Student: The target is human UPF0696 protein C11orf68, with this sequence: EDGFTAEHLAAEAMAADMDPWLVFDARTTPATELDAWLAKYPPSQVTRYGDPGSPNSEPVGWIAVYGQGYSPNSGDVQGLQAAWEALQTSGRPITPGTLRQLAITHHVLSGKWLMHLAPGFKLDHAWAGIARAVVEGQLQVAKVSPRAKEGGRQVICVYTDDFTDRLGVLEADSAIRAAGIKCLLTYKPDVYTYLGIYRANRWHLCPTLYESRFQLGGSARGSRVLDRANNVELT

The starting minibinder is: SETIEVTVTEETSPEEVAEEIVKALEEGAEKVRLTAYGREAIERALEAIIIVAKRLGYRITVTIEKEDGKTIYTISLEKE

Modelled complex:
Amino acid sequence: EDGFTAEHLAAEAMAADMDPWLVFDARTTPATELDAWLAKYPPSQVTRYGDPGSPNSEPVGWIAVYGQGYSPNSGDVQGLQAAWEALQTSGRPITPGTLRQLAITHHVLSGKWLMHLAPGFKLDHAWAGIARAVVEGQLQVAKVSPRAKEGGRQVICVYTDDFTDRLGVLEADSAIRAAGIKCLLTYKPDVYTYLGIYRANRWHLCPTLYESRFQLGGSARGSRVLDRANNVELT
Amino acid sequence: SETIEVTVTEETSPEEVAEEIVKALEEGAEKVRLTAYGREAIERALEAIIIVAKRLGYRITVTIEKEDGKTIYTISLEKE
Repeated sequence: EDGFTAEHLAAEAMAADMDPWLVFDARTTPATELDAWLAKYPPSQVTRYGDPGSPNSEPVGWIAVYGQGYSPNSGDVQGLQAAWEALQTSGRPITPGTLRQLAITHHVLSGKWLMHLAPGFKLDHAWAGIARAVVEGQLQVAKVSPRAKEGGRQVICVYTDDFTDRLGVLEADSAIRAAGIKCLLTYKPDVYTYLGIYRANRWHLCPTLYESRFQLGGSARGSRVLDRANNVELT
Repeated sequence: SETIEVTVTEETSPEEVAEEIVKALEEGAEKVRLTAYGREAIERALEAIIIVAKRLGYRITVTIEKEDGKTIYTISLEKE
């Protein structure tokens, strides 16, 4: 149990969500402008709070690309949270199936593939590949954290619209691999984030549903995807 | 045959399908193919697969395909 760590991570996430975002929105911006935008705002150089010499003078919470087909729909988050509180006081068991059913009932179905990379060329190259895949329609929406003052790894989040649609989640993994990404990916449904359930939680829930590992050698997906909780490999 | 076919519907018992799958694999089937159409049937097929995985106690591989609007889960005995 690392309650203080989970609380600090939640506070940092809320702050980033509330600060301005740098957005390339393919629904309103021609695809031909993407390369210039990527050159202007490489994630290894965009600073969280607008440091001198960075391309941004104001705080940036996230850098994001929205695809042509992106339609924001967070579902019934308030109903989800209310049902979660009622469930906790009901005495009924809380399991991964419980969370899945709450997400389905309240239509809070989005989730994300995550990758962590150090600042520099590799991060910027990976982000550019992901951003192009979003604009070209292979992925729907992605975001990357800006550079923190103290350094450390940055995160790229690649969203899918339904974590219960395993084929759709695998297709997103394949599109990420097609963009040349070879690092470890982990998949987390947004329902855990909205309920404040992180790795260290009192119910021993695992917010990471899948791990994707790059696989050289001709497989259609380019990776092996493991559902560790159920010991099932998805292909 | 080496491949056993199971159609999963919104009326299917995941527990009974899981029993059928485990029996087929124990009797030498190399693959079991579950076909499901619609969210409820897909959820029942998934539940059955999870029951099979728990019952067998070792990692199984599930291939997921979509064909004519149907979701096809193919279970193989190949281990990591």

All structures and outcomes here are computed predictions, with no measurements behind them. What does the binder mutation I64L do?

Tutor: It ranks about level with the starting design, which remains the baseline. On the binder's third strand, I64 rests against target L167, whereas leucine meets target R221. Both form a backbone hydrogen bond with target T235, which may explain the tolerance.

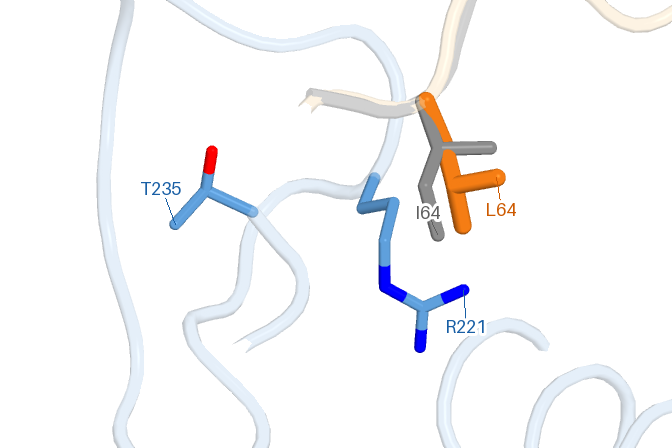
I64L near target R221 and T235, with the old binder overlaid on the new pose, the old side chain gray, the new one orange and target residues blue. Dashes in these pictures mark polar contacts in a single prediction; the text follows the consensus of the predictions, so the two can differ.

Student: What about Y58R with R59K?

Tutor: This candidate ranks lower. In the baseline, binder loop residue Y58 grazes target N231, while its neighbour R59 lies against target L226 and N231 and hydrogen-bonds to the latter. The mutant cannot be placed reliably, so its contacts are unknown, and neither mutation can be singled out.

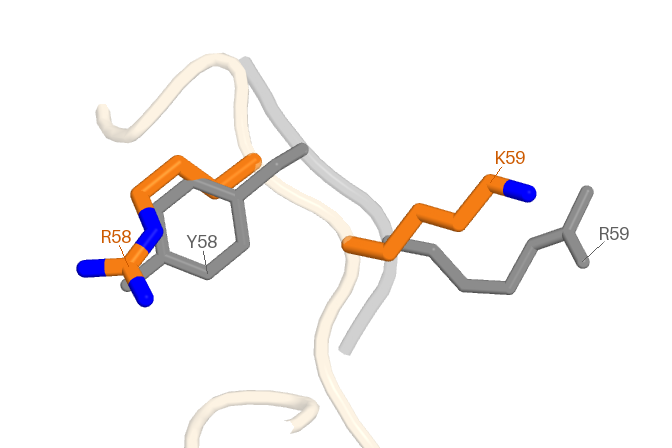
Y58R and R59K, with the old binder overlaid on the new pose.

Student: How do L46W, K66R, T71Y and Y73I fare together?

Tutor: The modelled interface improves greatly, making this the baseline. On the binder's second helix, L46 contacts target R166; tryptophan also reaches target V232 and L234, plausibly because its broad ring covers more nonpolar surface. Binder R66 keeps lysine's contact with target L167 and adds a salt bridge to target D165.

On the binder's fourth strand, T71 has no stable partner, but Y71 hydrogen-bonds to target D165 and the backbone of R166 and L167, and leans on L167. Binder position 73 makes no lasting contact either way. With four simultaneous mutations, the credit cannot be divided.

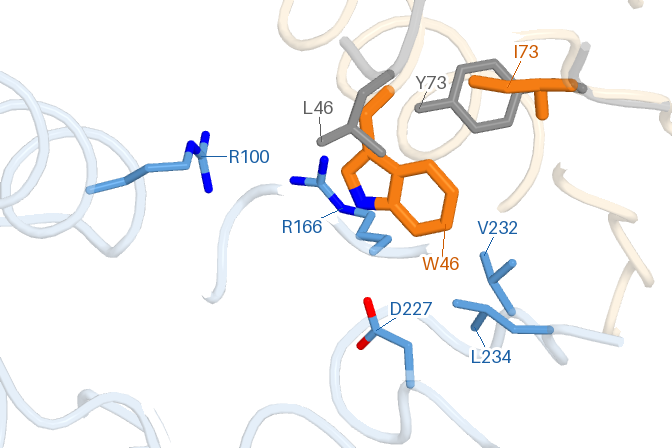
L46W and Y73I with target R100, R166, D227, V232 and L234.

Student: And R39Q, W46F, I50L and Y71N?

Tutor: That is a large predicted loss, so the baseline stands. Binder R39 forms a salt bridge with target D162, hydrogen-bonds to T164 and touches I104; neutral glutamine holds none of these. Binder N71 loses the tyrosine's contacts, F46 meets target R166 and L167 instead of R166, V232 and L234, and L50 still touches target N230. The pose also shifts, and binder E43 loses its salt bridges to target R100 and R166. Lost charge pairing probably contributes, though no mutation is isolated.

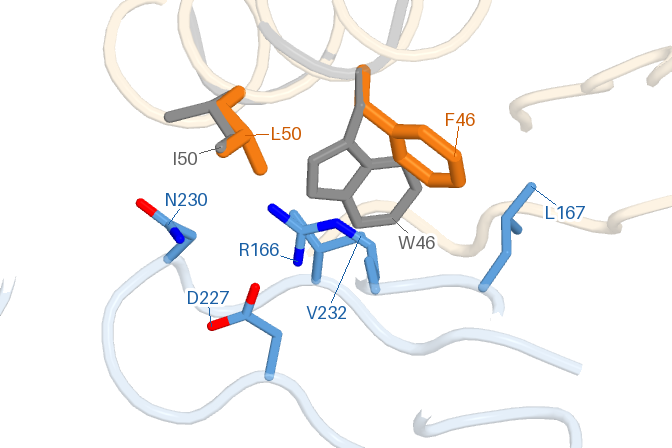
W46F and I50L with target R166, L167, D227, N230 and V232, the old binder overlaid on the new pose.

Student: What happens with I51W, V52A, R66K, Y71T and I73Y?

Tutor: This candidate ranks higher and becomes the baseline. Binder positions 66, 71 and 73 regain their starting residues. The salt bridge to target D165 and the contacts of binder Y71 disappear, while Y73 now hydrogen-bonds to target R166. Binder positions 51 and 52 have no steady partner before or after. Elsewhere, binder E47 pairs with target R100, and binder I60 gains a backbone hydrogen bond to target N231. These gains may outweigh the losses, and the contacts of R66 and Y71 appear dispensable.

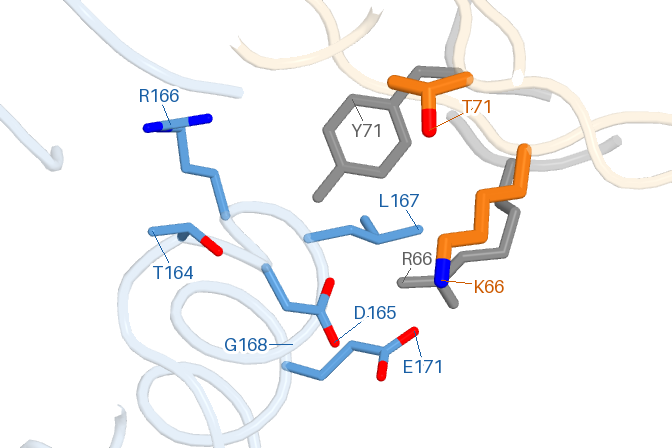
Y71T and R66K with target T164, D165, R166, L167, G168 and E171.

Student: What about W51I and T61V?

Tutor: The ranking hardly moves, and the baseline stays. Neither residue at binder position 51 engages the target, and threonine and valine at 61 both merely brush target E233 and T235, so little seems to be at stake.

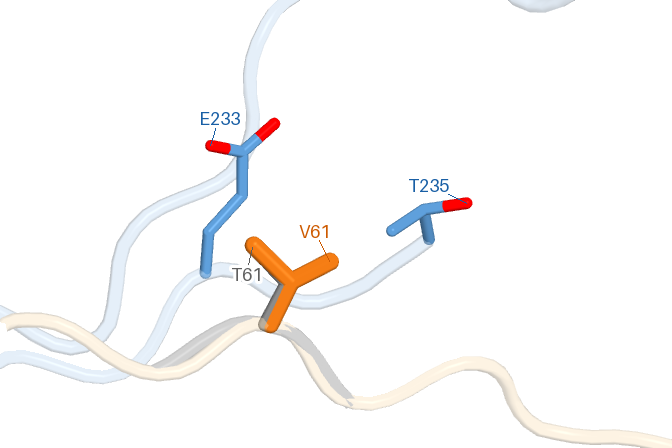
T61V beside target E233 and T235.

Student: How does the combination of I50T, A53I and I64E do?

Tutor: It is expected to be a much weaker binder and is dropped. In the baseline, binder I50 touches target N230, A53 skims target N230 and V232, and I64 nestles among target R166, L167, L170 and L234. A charge in that leucine-rich patch could be costly, but the mutant has no trustworthy pose, and the other mutations may matter too.

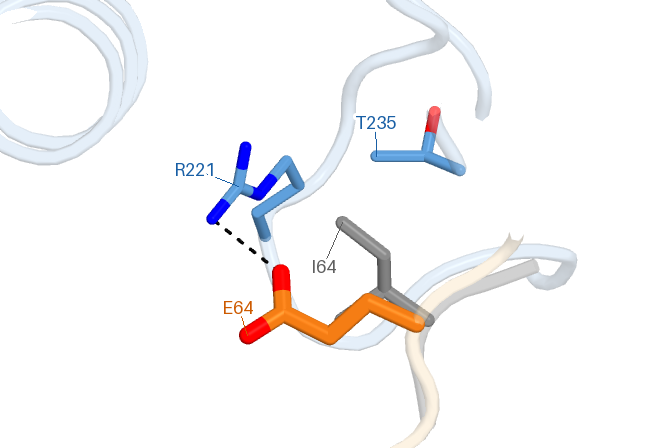
I64E with target R221 and T235, the old binder overlaid on the new pose.

Student: And K54H with T63V?

Tutor: Predicted binding is essentially unchanged, so neither is kept. Binder H54 gains a hydrogen bond to target N230 that lysine lacks, while V63, having no hydroxyl, loses threonine's bond to target T235. Elsewhere, binder K66 pairs with target D165, and I60 loses its backbone bond to target N231. The changes may cancel out.

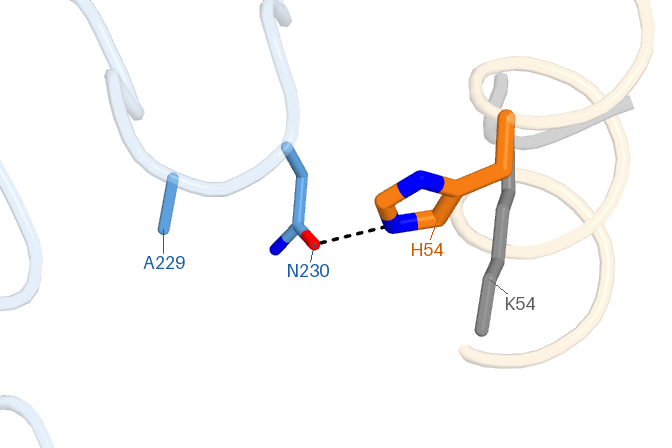
K54H beside target A229 and N230.

Student: What do W51I, R59K and E78K give?

Tutor: They are predicted to diminish binding, and the baseline holds. Binder K59 loses arginine's contacts with target L226 and N231. In a binder loop, E78K exchanges a salt bridge with target R224 for one with target E233, while position 51 remains unengaged. The bonds from binder E47 to target R100 and binder I60 to target N231 also go. Both candidates containing R59K rank lower, suggesting that arginine's flat, hydrogen-bonding tip suits this spot, though neither isolates it.

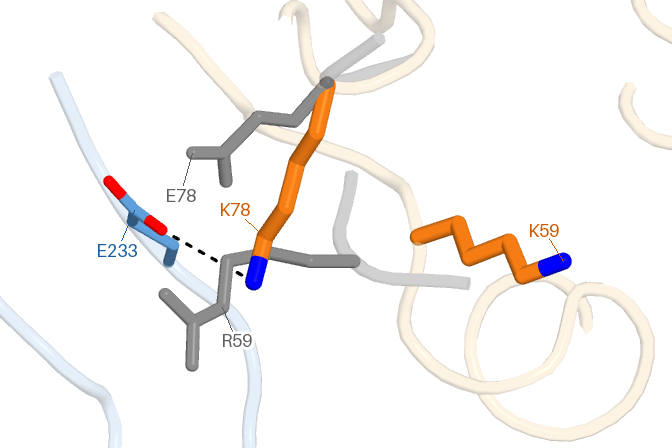
R59K and E78K with target E233, the old binder overlaid on the new pose.

Student: What does T71I do alone?

Tutor: It brings a slight predicted gain and is carried into the baseline. Neither residue contacts the target steadily, and binder E47 loses its salt bridge to target R100, so the contacts do not explain the result.

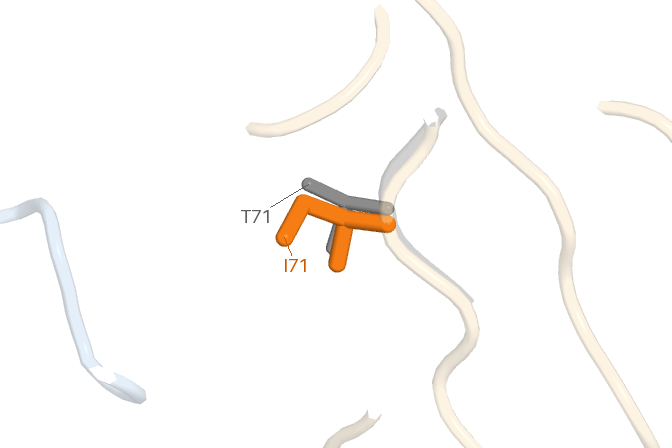
T71I on the binder.

Student: How about W51I with I71T?

Tutor: The candidate ranks about the same, leaving the baseline in place. Neither binder position has a stable target contact before or after. Since this undoes T71I, any advantage of isoleucine there looks marginal.

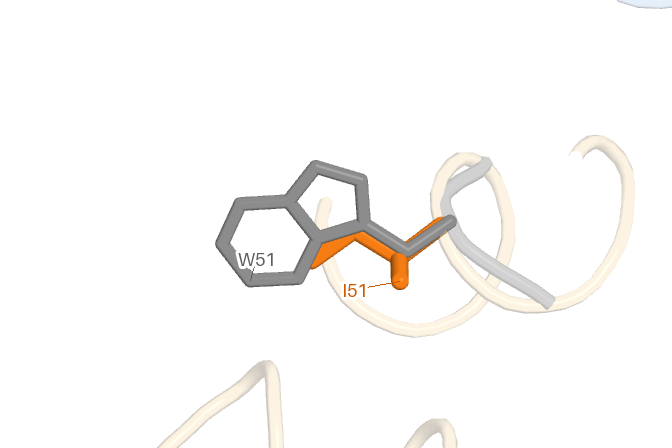
W51I on the binder.

Student: And T63V by itself?

Tutor: The modelled interface is about as good as before, and the baseline keeps T63. Valine replaces the hydrogen bond to target T235 with packing against the same residue, which suggests the hydroxyl is not essential.

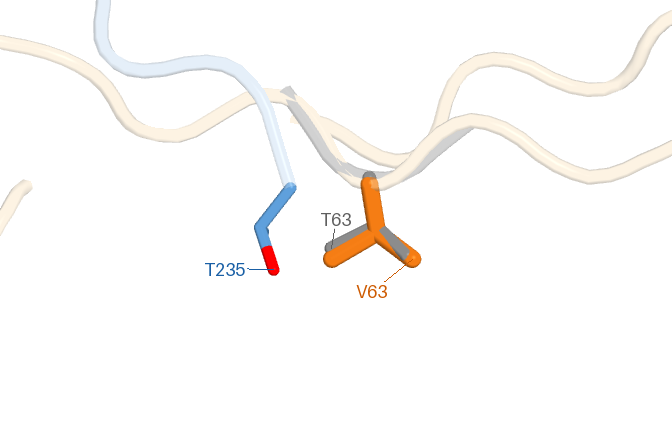
T63V beside target T235.

Student: What comes of E43D, W51I and I71T?

Tutor: The modelled interface deteriorates, so these are not kept. Binder E43 forms salt bridges with target R100 and R166 and lies against I104 and T164; aspartate, one carbon shorter, retains only the R100 bridge. Binder positions 51 and 71 still lack partners, and those two mutations together are roughly neutral. That points to E43D, probably through its reduced reach.

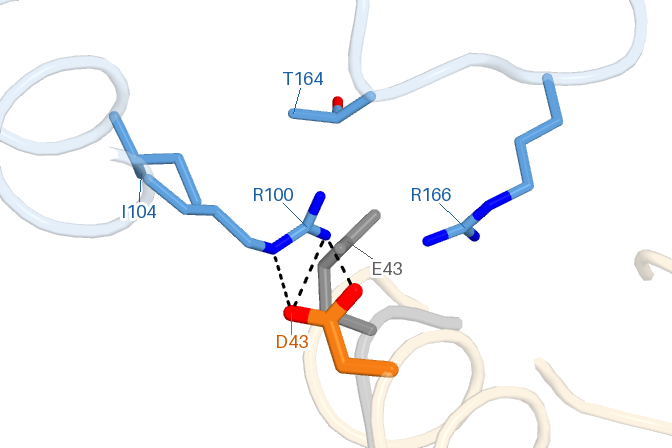
E43D with target R100, I104, T164 and R166.

Student: What about W51I with I71L?

Tutor: It ranks slightly lower and is set aside. Neither position holds a target contact before or after. Binder I64 loses its packing against target L234, but the contacts do not show why.

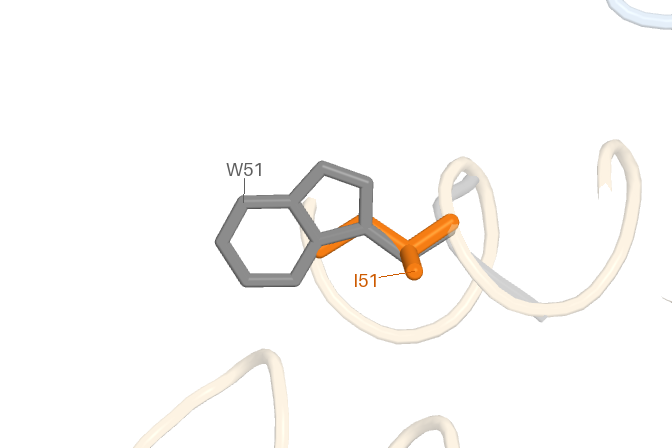
The binder mutation W51I in close-up.

Student: Which design comes out best overall?

Tutor: The baseline established by T71I, which ranks far above the start and has a confidently predicted interface. It carries L46W, I51W, V52A and T71I: SETIEVTVTEETSPEEVAEEIVKALEEGAEKVRLTAYGREAIERAWEAIIWAAKRLGYRITVTIEKEDGKIIYTISLEKE

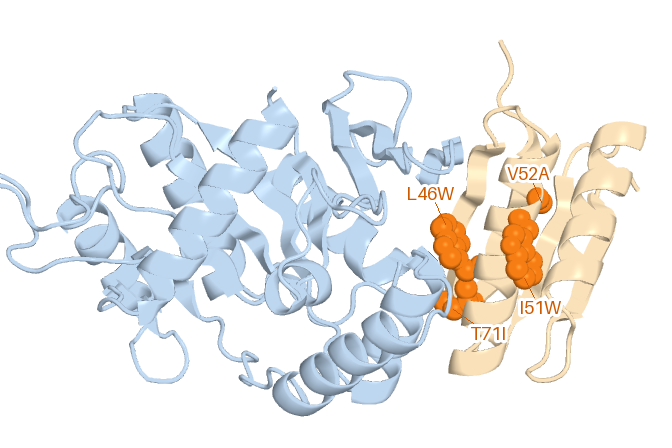
The final complex, with the target pale blue, the binder pale orange and side chains that differ from the start as orange spheres.

Student: What does this target want from a binder?

Tutor: The predictions favor a binder strand whose I60, V62 and I64 make backbone hydrogen bonds with target N231, E233 and T235, with a hydrophobic side chain at 64 by target L167, L170 and L234. On the binder's helix, they favor arginine at 39 for target D162, glutamate at 43 to span target R100 and R166, and tryptophan at 46 against target R166 and L234. Binder R59 appears to suit target L226 and N231, and binder Y73 offers target R166 a hydrogen bond. The case for E43 is cleanest; the other preferences rest on combined mutations.

Binder positions 51, 54, 61 and 63 seem to tolerate the substitutions tried. The predictions argue against shortening E43 and, less directly, against removing the charge at 39, swapping R59 for lysine or placing a charge at 64.